# A minibinder against a Bacillus GNAT acetyltransferase

An arginine projects from a strand of the target, a GNAT family acetyltransferase from an unclassified Bacillus, and acidic side chains of a 65-residue minibinder gather near it. All structures and binding effects discussed here come from modeling, and none has been checked by experiment.

Target sequence: MNILEIKPEDTYSIRHSVLRPNQPLDACKYDGDFNIGTLHFGAYKNELLIGIATFLESPNPDIPGSGHYQLRGMACLPDFQGMGAGRSLILHAEKVLKKRKADAWWCNARLSASKYYQKLGLQSAGRIFKIPHIGEHIVMFKMLDAE

Starting binder: QKLSQEEFEKLFKKFKKYLNGPEENNGFDTDYTPSELIRAIKWFLKQEGLSDLFDELRKEFEKMQ

Structure prediction before any mutation:
Amino acid sequence: MNILEIKPEDTYSIRHSVLRPNQPLDACKYDGDFNIGTLHFGAYKNELLIGIATFLESPNPDIPGSGHYQLRGMACLPDFQGMGAGRSLILHAEKVLKKRKADAWWCNARLSASKYYQKLGLQSAGRIFKIPHIGEHIVMFKMLDAE
Amino acid sequence: QKLSQEEFEKLFKKFKKYLNGPEENNGFDTDYTPSELIRAIKWFLKQEGLSDLFDELRKEFEKMQ
């Protein structure tokens, strides 16, 4: 599995089919996609894009330090789930974020996914919060070794 | 235009599916920024032919944040 930095537009097909299938394609354009500091990564299997993740600069006051990136739009094509694409995307992104001297990265994790992120080394911050009709969430974060 | 409670509940059920996508994908990141959510409300109501309800539905979601 090969991880590459990709353009924001390269995420749209998987964002649409996996995350927002009932919405117009314009719903796949996330706020902050084109900010200078935003990073988009793709996981490829045999030149097929199968997974995506986006990291944008987004300080979170509940997390130590100030150099924070937020993960959004983590997705993997259904036929390729369970193959470690999400883990590979995160490990690659962490190398890039460490080179940028980031302090941490975080996400608004659906509570049902918190065990997945714990296995990747994330810890929780703050309280469980409920987004009505979307579900219960908690901030999950991981401190990075500066190098 | 005012919907009955039953019609409103059916509309909300449709909107939940619209926002969350397939349930088998529940392990993926499904958060929305406030501006993204407002656009999703607008697109959903247009799809349903109910654009005149936009202000009412937006207010309900803003209360829930």
């Amino acid at each position: 599995m090969n991880i590459l930095e990709i353009k924001p537009e390269d995420t749209y097909s998987i964002r649409h089919s996996v995350l927002r299938p009932n919405q117009p394609l314009d719903a796949c354009k996330y706020d902050g996609d084109f900010n200078i500091g935003t990073l988009h990564f793709g996981a490829y299997k045999n030149e097929l894009l199968i997974g995506i993740a986006t990291f944008l600069e987004s300080p979170n006051p509940d997390i130590p330090g100030s150099g924070h990136y937020q993960l959004r739009g983590m997705a993997c094509l259904p036929d390729f789930q369970g193959m470690g694409a999400g883990r590979s995307l995160i490990l690659h992104a962490e190398k890039v974020l460490k080179k940028r001297k980031a302090d941490a990265w975080w996400c608004n994790a659906r509570l049902s996914a918190s065990k997945y992120y714990q296995k990747l080394g994330l810890q929780s911050a703050g309280r469980i919060f409920k987004i009505p009709h979307i579900g219960e969430h908690i901030v999950m974060f991981k401190m990075l070794d500066a190098e | 235009q005012k919907l009955s409670q039953e019609e409103f509940e059916k509309l909300f059920k449709k909107f939940k599916k619209y926002l969350n996508g397939p349930e088998e994908n529940n392990g993926f990141d499904t958060d929305y920024t406030p501006s993204e959510l407002i656009r999703a409300i607008k697109w959903f109501l247009k799809q349903e032919g109910l654009s005149d309800l936009f202000d009412e539905l937006r207010k309900e979601f803003e209360k829930m944040q």

The arginine is target R72. In the starting model, binder D29 lies against it, binder D31 hydrogen-bonds to it through the backbone, and binder E36 forms salt bridges with both it and target R20. The binder's first helix touches target N22, Q23, H133 and I134. A long loop then leads to the second helix, where binder R39 pairs with target D31 and binder W43 rests on target P24, D26 and A27. Both chains have an L19 and a D31, so the chain matters when reading those names.

Every substitution is made in the binder, and each variant is compared with its parent, the best design up to that point.

## The long loop and neighboring helices

G21V, early in the long loop, is predicted to be neutral. The glycine only grazes target L19 and P21, whereas valine packs against target I134. Binder N20 meanwhile gives up its hydrogen bond to target R110 and bonds to the backbone of target V18 and L19. The gains and losses may offset each other, and the parent is kept.

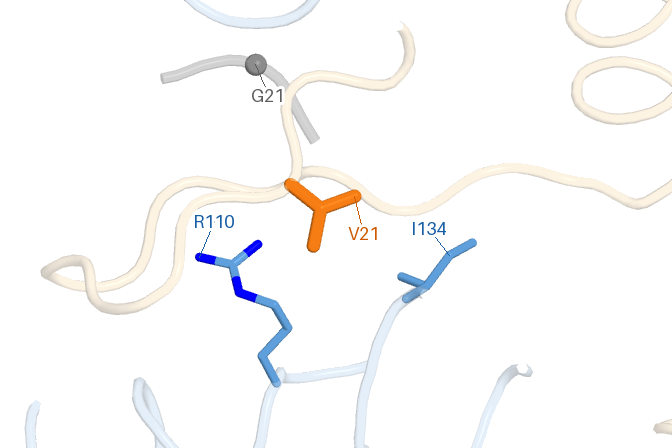
G21V near target R110 and I134, with the old binder laid onto the new pose, the old side chain in gray, the new one in orange and target residues in blue. The close-ups each come from a single predicted structure, whose polar contacts are dashed; some don't hold up in repeat predictions, and the text doesn't count them.

For T30I, farther along the loop, the prediction is also neutral. Threonine sits at the fringe of target R110, I134 and H137. Isoleucine finds a nonpolar partner in target L19, but binder D31 stops packing on target N108. Position 30 stays threonine.

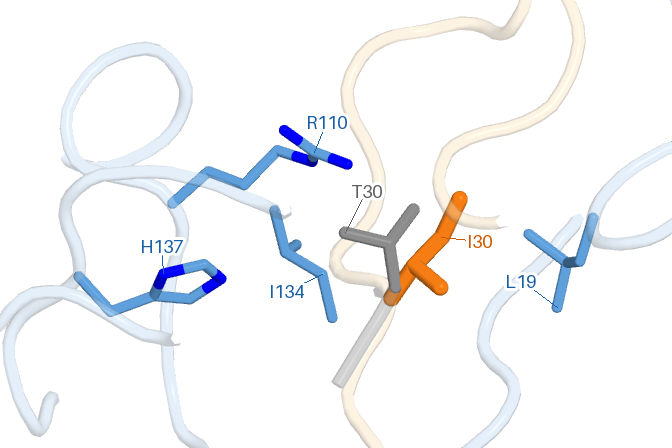
T30I with target L19, R110, I134 and H137.

F28M makes no appreciable difference to predicted binding. The loop phenylalanine has only a glancing contact with target M74, while the flexible methionine reaches target Y116 and Y117. Binder M64 loses touch with target H133, and the substitution is not carried forward.

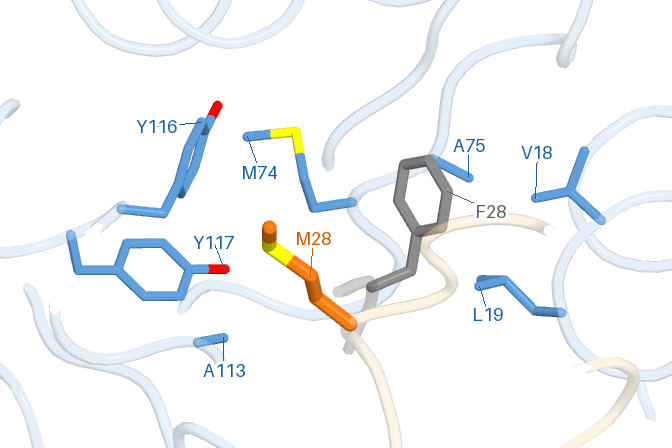
F28M among target residues including M74, Y116 and Y117.

In the third helix, F61L is predicted to be neutral. Leucine packs on target H133 as phenylalanine does, which suggests that this contact does not require a ring. Binder F28 gains a backbone hydrogen bond to target M74 and packing on target Y117, but the parent stands.

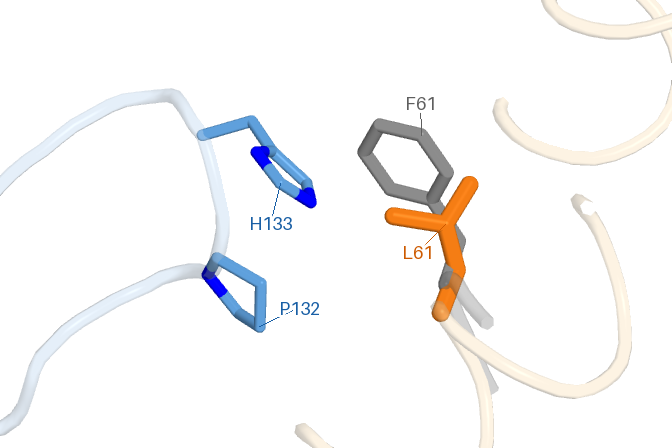
F61L beside target P132 and H133.

N20D leaves predicted binding about where it is. The loop asparagine hydrogen-bonds to target R110 and to the backbone of target H133. Aspartate forms a salt bridge with R110 but has no side-chain donor for the backbone bond. This looks like an even trade, and asparagine is retained.

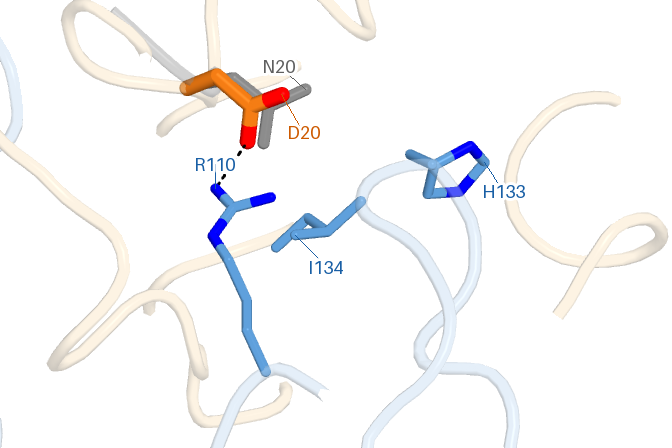
N20D with target R110, H133 and I134.

L19K, at the end of the first helix, is another substitution predicted to be neutral. Leucine's packing on target I134 gives way to a backbone hydrogen bond with target Q23. Binder N20 loses its bond to target R110 and binder E36 its salt bridge to target R20, while binder F28 gains target Y117. The contacts do not make clear why these losses cost so little. Leucine stays.

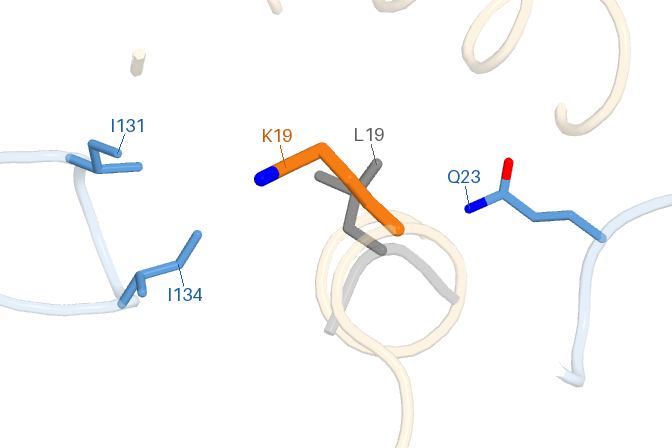
L19K with target Q23, I131 and I134.

## Helix faces near target H133 and N22

F12Y, in the first helix, is predicted to be beneficial. Phenylalanine packs on target H133, and tyrosine keeps that packing while adding a hydrogen bond to the histidine. An imidazole offers both a flat face and polar nitrogens, so a ring bearing a hydroxyl is a plausible match. Nearby, binder L19 and L37 gain packing on target H133 and P132, respectively, as binder K16 and M64 leave H133. This variant becomes the parent.

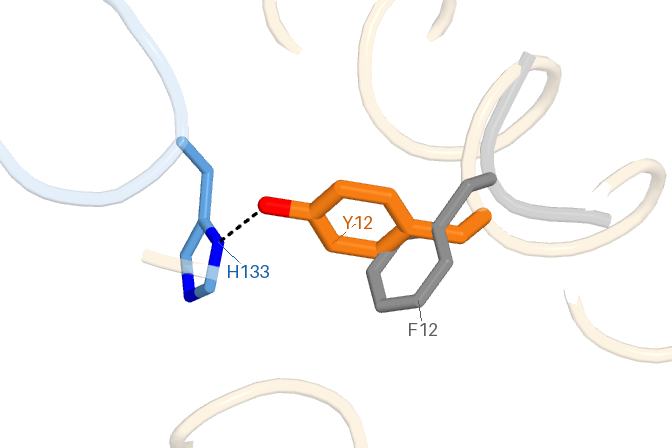
F12Y beside target H133.

The predicted effect of Q47E, in the second helix, is neutral. Glutamine only brushes target N22, and glutamate is similarly remote from target N22 and P24. The new charge has no evident partner at this edge of the interface, and it is not adopted.

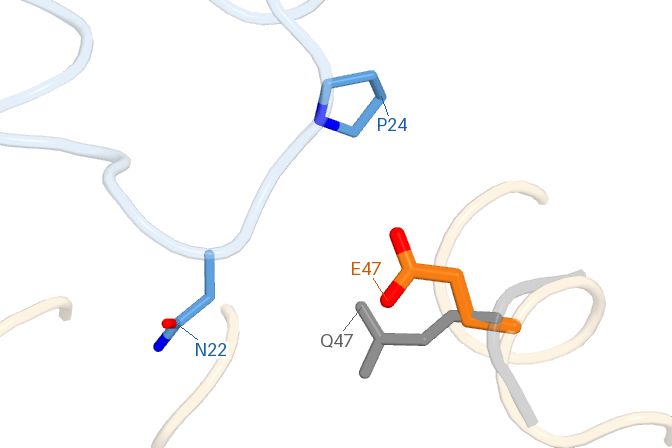
Q47E near target N22 and P24.

## The loop between the first and second helices

F28G is predicted to be neutral, although it removes a whole side chain. In the F12Y parent, binder F28 packs on target M74 and Y116, whereas glycine scarcely reaches target L19. Binder K16 returns to target H133, and binder N25 hydrogen-bonds to the backbone of target V18. Either these compensate or the ring contributes little in this pose. The parent is unchanged.

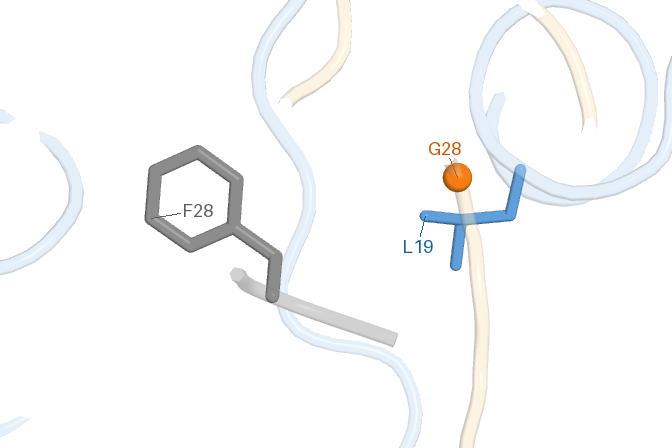
F28G near target L19, with the old binder laid onto the new pose.

T30I, now made in the F12Y parent, is predicted to be deleterious. Here threonine packs on target R110 and hydrogen-bonds to target H137. Isoleucine again turns to target L19 and cannot make that bond. Binder D29 shifts from target G73 toward A109 and R110, and binder D31 loses packing on target N108. The difference from the earlier neutral result probably arises because threonine now has a polar contact to lose, and it is kept.

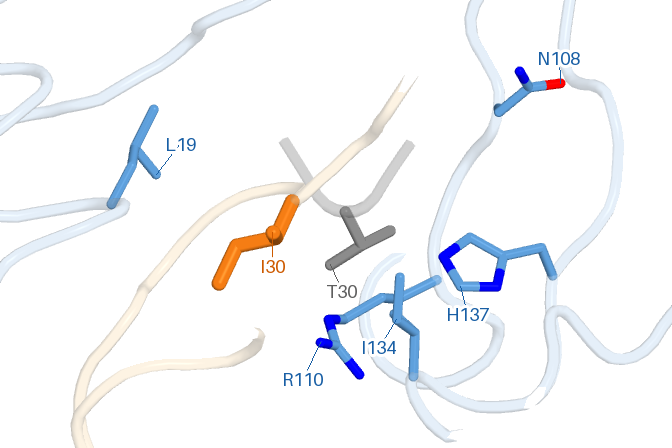
T30I with target L19, N108, R110, I134 and H137.

In the same parent, F28M is predicted to be neutral. Methionine preserves the packing on target M74 and exchanges target Y116 for A75. One hydrophobic side chain seems to serve about as well as the other here, and phenylalanine remains.

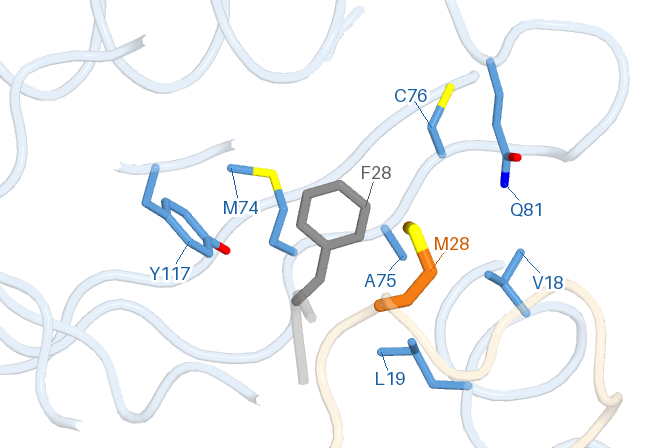
F28M among target residues including M74, A75 and Y117.

G21M brings no clear change in predicted binding. Where glycine skims target V18 and L19, methionine packs on target I134, and binder N20 loses its hydrogen bond to target R110. Valine produces the same exchange, suggesting that bulk at position 21 gains one contact at the expense of another. Glycine is retained.

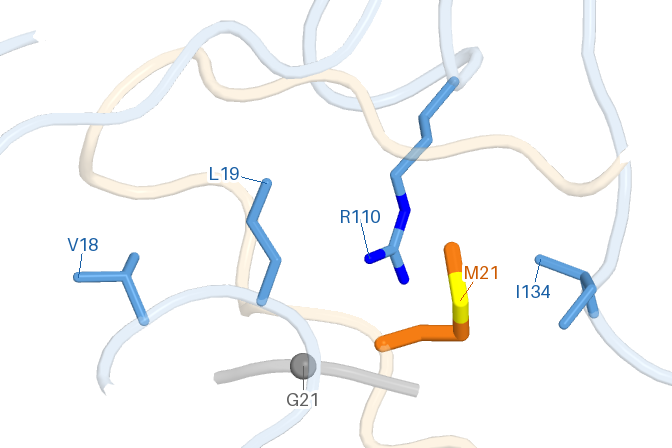
G21M with target V18, L19, R110 and I134.

## Around target R72 and the adjoining loop

T33R, just before the second helix, is predicted to be beneficial. Threonine packs on and hydrogen-bonds to target D31. Arginine gives up those contacts and lies near the like charge of target R72, so its own contacts do not explain the gain.

The cause may lie elsewhere in the model. Binder K17 gains a backbone hydrogen bond to target N22, and binder F28 moves from target M74 and Y116 onto V18 and A75, although binder N20 loses its bond to target R110. The variant, carrying F12Y+T33R, becomes the parent.

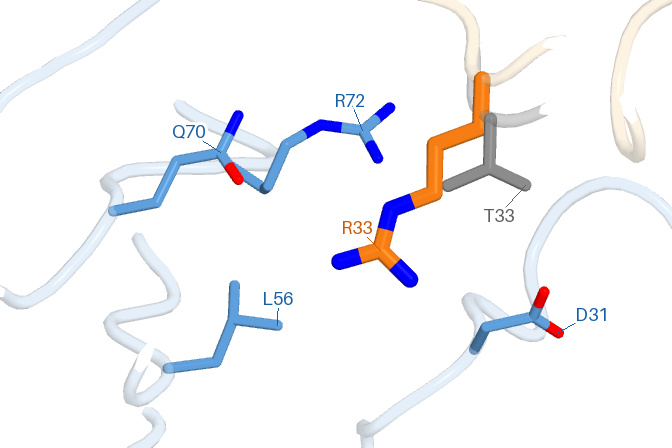
T33R with target D31, L56, Q70 and R72.

F28Y is predicted to be deleterious. In this parent, phenylalanine packs among target V18, A75, C76 and Q81. Tyrosine keeps most of that packing, but at C76 it makes a backbone hydrogen bond instead, and it also bonds to Q81. A hydroxyl must shed water to enter such a site, and the new bonds may not repay that cost or the lost packing. The substitution is dropped.

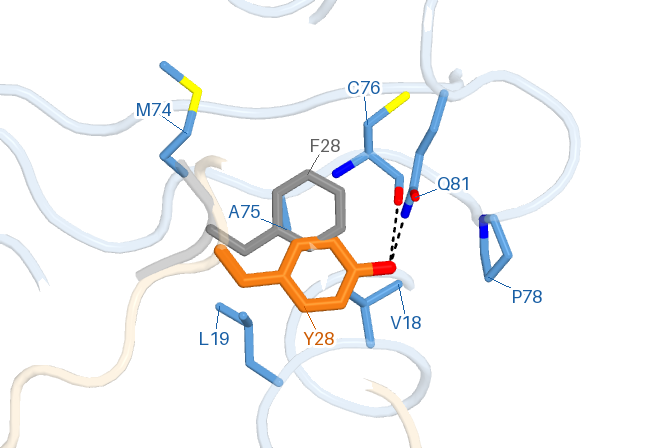
F28Y among target residues including V18, A75, C76 and Q81.

For D31Y, in the binder loop, the prediction is strongly deleterious. Aspartate forms a salt bridge with target R72 and hydrogen bonds with target Q70 and N108. Tyrosine preserves the backbone bonds to target R20 and R72 and packs on target N108 and I131, but loses those polar side-chain interactions. Binder F28 also slips off target C76 and Q81. A compact carboxylate appears to suit this polar center far better than a large ring, and aspartate stays.

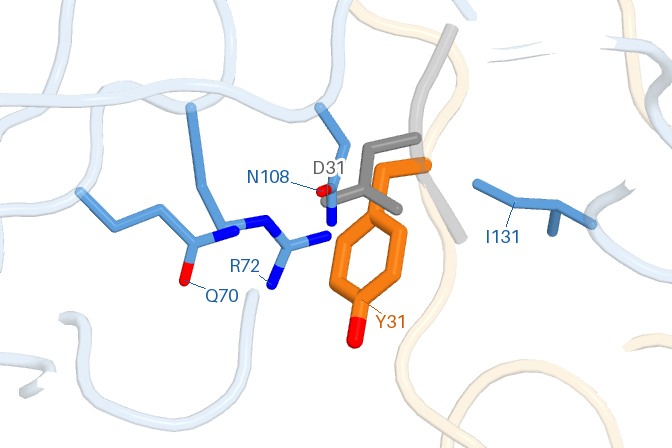
D31Y with target Q70, R72, N108 and I131.

## Helix contacts with target H133 and Q23

Y12Q is predicted to be strongly deleterious. Glutamine still packs on target H133 but, despite its polar amide, does not reproduce tyrosine's hydrogen bond. Binder F28 also leaves target V18 and A75, and binder G27 loses its backbone bond to target Y117. Together with F12Y, this suggests that the position benefits from a ring that holds a polar group within reach of the histidine. Tyrosine is kept.

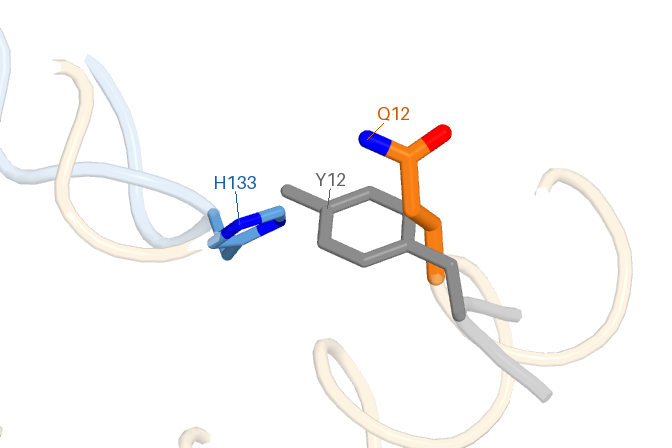
Y12Q beside target H133.

A40T, in the second helix, is likewise predicted to be strongly deleterious. Alanine lies just at the edge of target Q23, and threonine adds a hydrogen bond to it. However, binder Y18 loses packing on that glutamine, binder W43 leaves target D26, and binder E36 comes close to the like charge of target D31. The branched side chain may crowd a close-fitting surface, and it is also less favorable in a helix. Alanine remains.

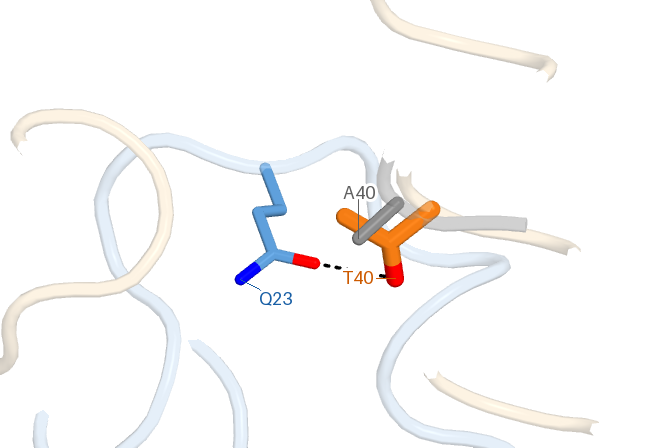
A40T beside target Q23.

## The loop near target H137 and C76

With T30Y, the predicted effect is strongly deleterious. Threonine's hydrogen bond to target H137 disappears, and tyrosine instead packs on target L19 and R110 and bonds to the backbone of target V18. Next door, binder D29 loses its packing on target R72 and its bond to the backbone of target G73. As with isoleucine, a larger side chain seems to sacrifice the histidine contact and disturb the loop. The parent is retained.

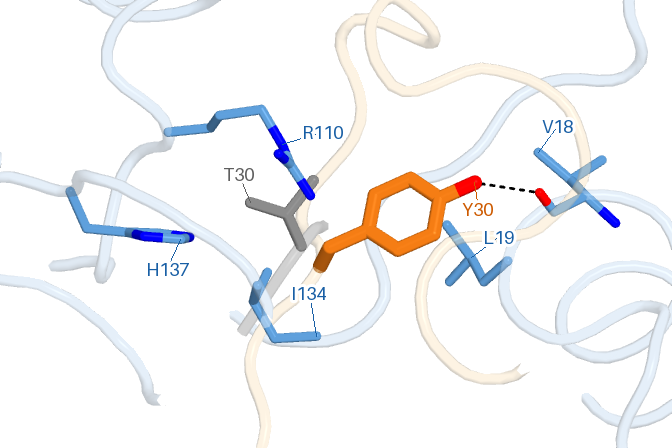
T30Y with target V18, L19, R110, I134 and H137.

F28M, made in the F12Y+T33R parent, is predicted to be deleterious. Methionine keeps phenylalanine's contacts with target V18, A75 and Q81 but does not pack on C76. Tyrosine loses that same packing. The position tolerates change in earlier parents, so the preference for phenylalanine probably depends on the ring having settled into this patch. Phenylalanine stays.

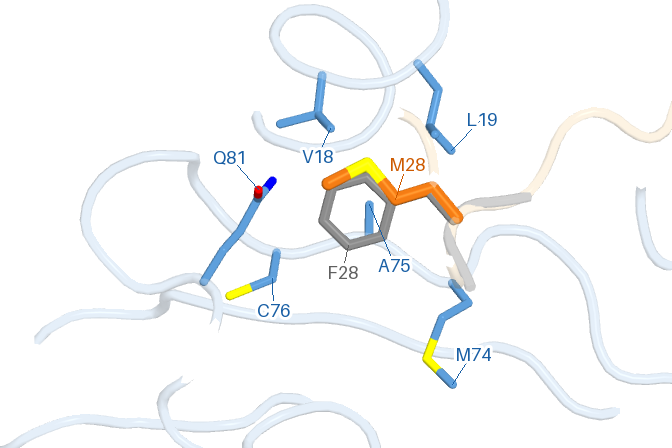
F28M among target residues including V18, A75, C76 and Q81.

## What this target asks of a binder

The best design is F12Y+T33R. It is predicted to bind far better than the starting design, and its interface is modeled with confidence.

Final binder: QKLSQEEFEKLYKKFKKYLNGPEENNGFDTDYRPSELIRAIKWFLKQEGLSDLFDELRKEFEKMQ

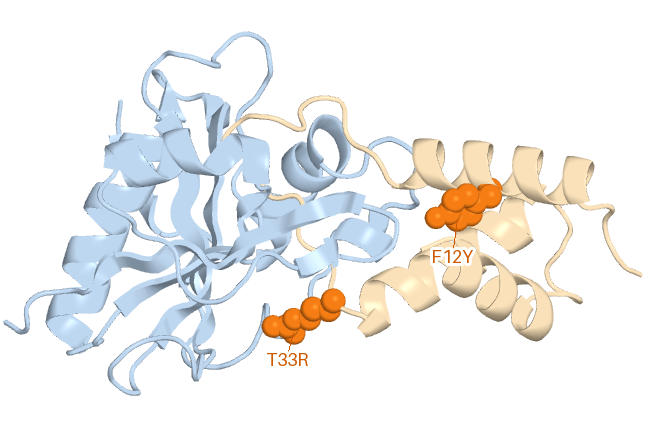
The whole final complex, with the target in pale blue, the binder in pale orange and the side chains that differ from the start as orange spheres.

At the center, the predictions favor aspartate at binder position 31, which joins target R72, Q70 and N108. Binder D29 and E36 also form salt bridges with R72, and binder Y32, R39 and W43 extend the interface, although none of these is varied here.

Around that center, the predictions favor tyrosine at binder position 12 for target H133, a small hydroxyl-bearing threonine at 30 for target H137, and a compact alanine at 40 beside target Q23. Arginine is preferred to threonine at 33, for reasons its contacts leave unclear. With that arginine present, phenylalanine is the best residue tried at 28, against target V18, A75, C76 and Q81. Binder positions 19, 20, 21, 47 and 61 are indifferent to the substitutions tried in earlier parents.

The predictions argue against added bulk at binder positions 30, 31 and 40, against glutamine at 12, and against tyrosine or methionine at 28 in the final design. A new hydrogen bond or hydrophobic contact is a poor guide when it displaces existing ones, and a substitution predicted to be neutral in one parent needs checking again in the next.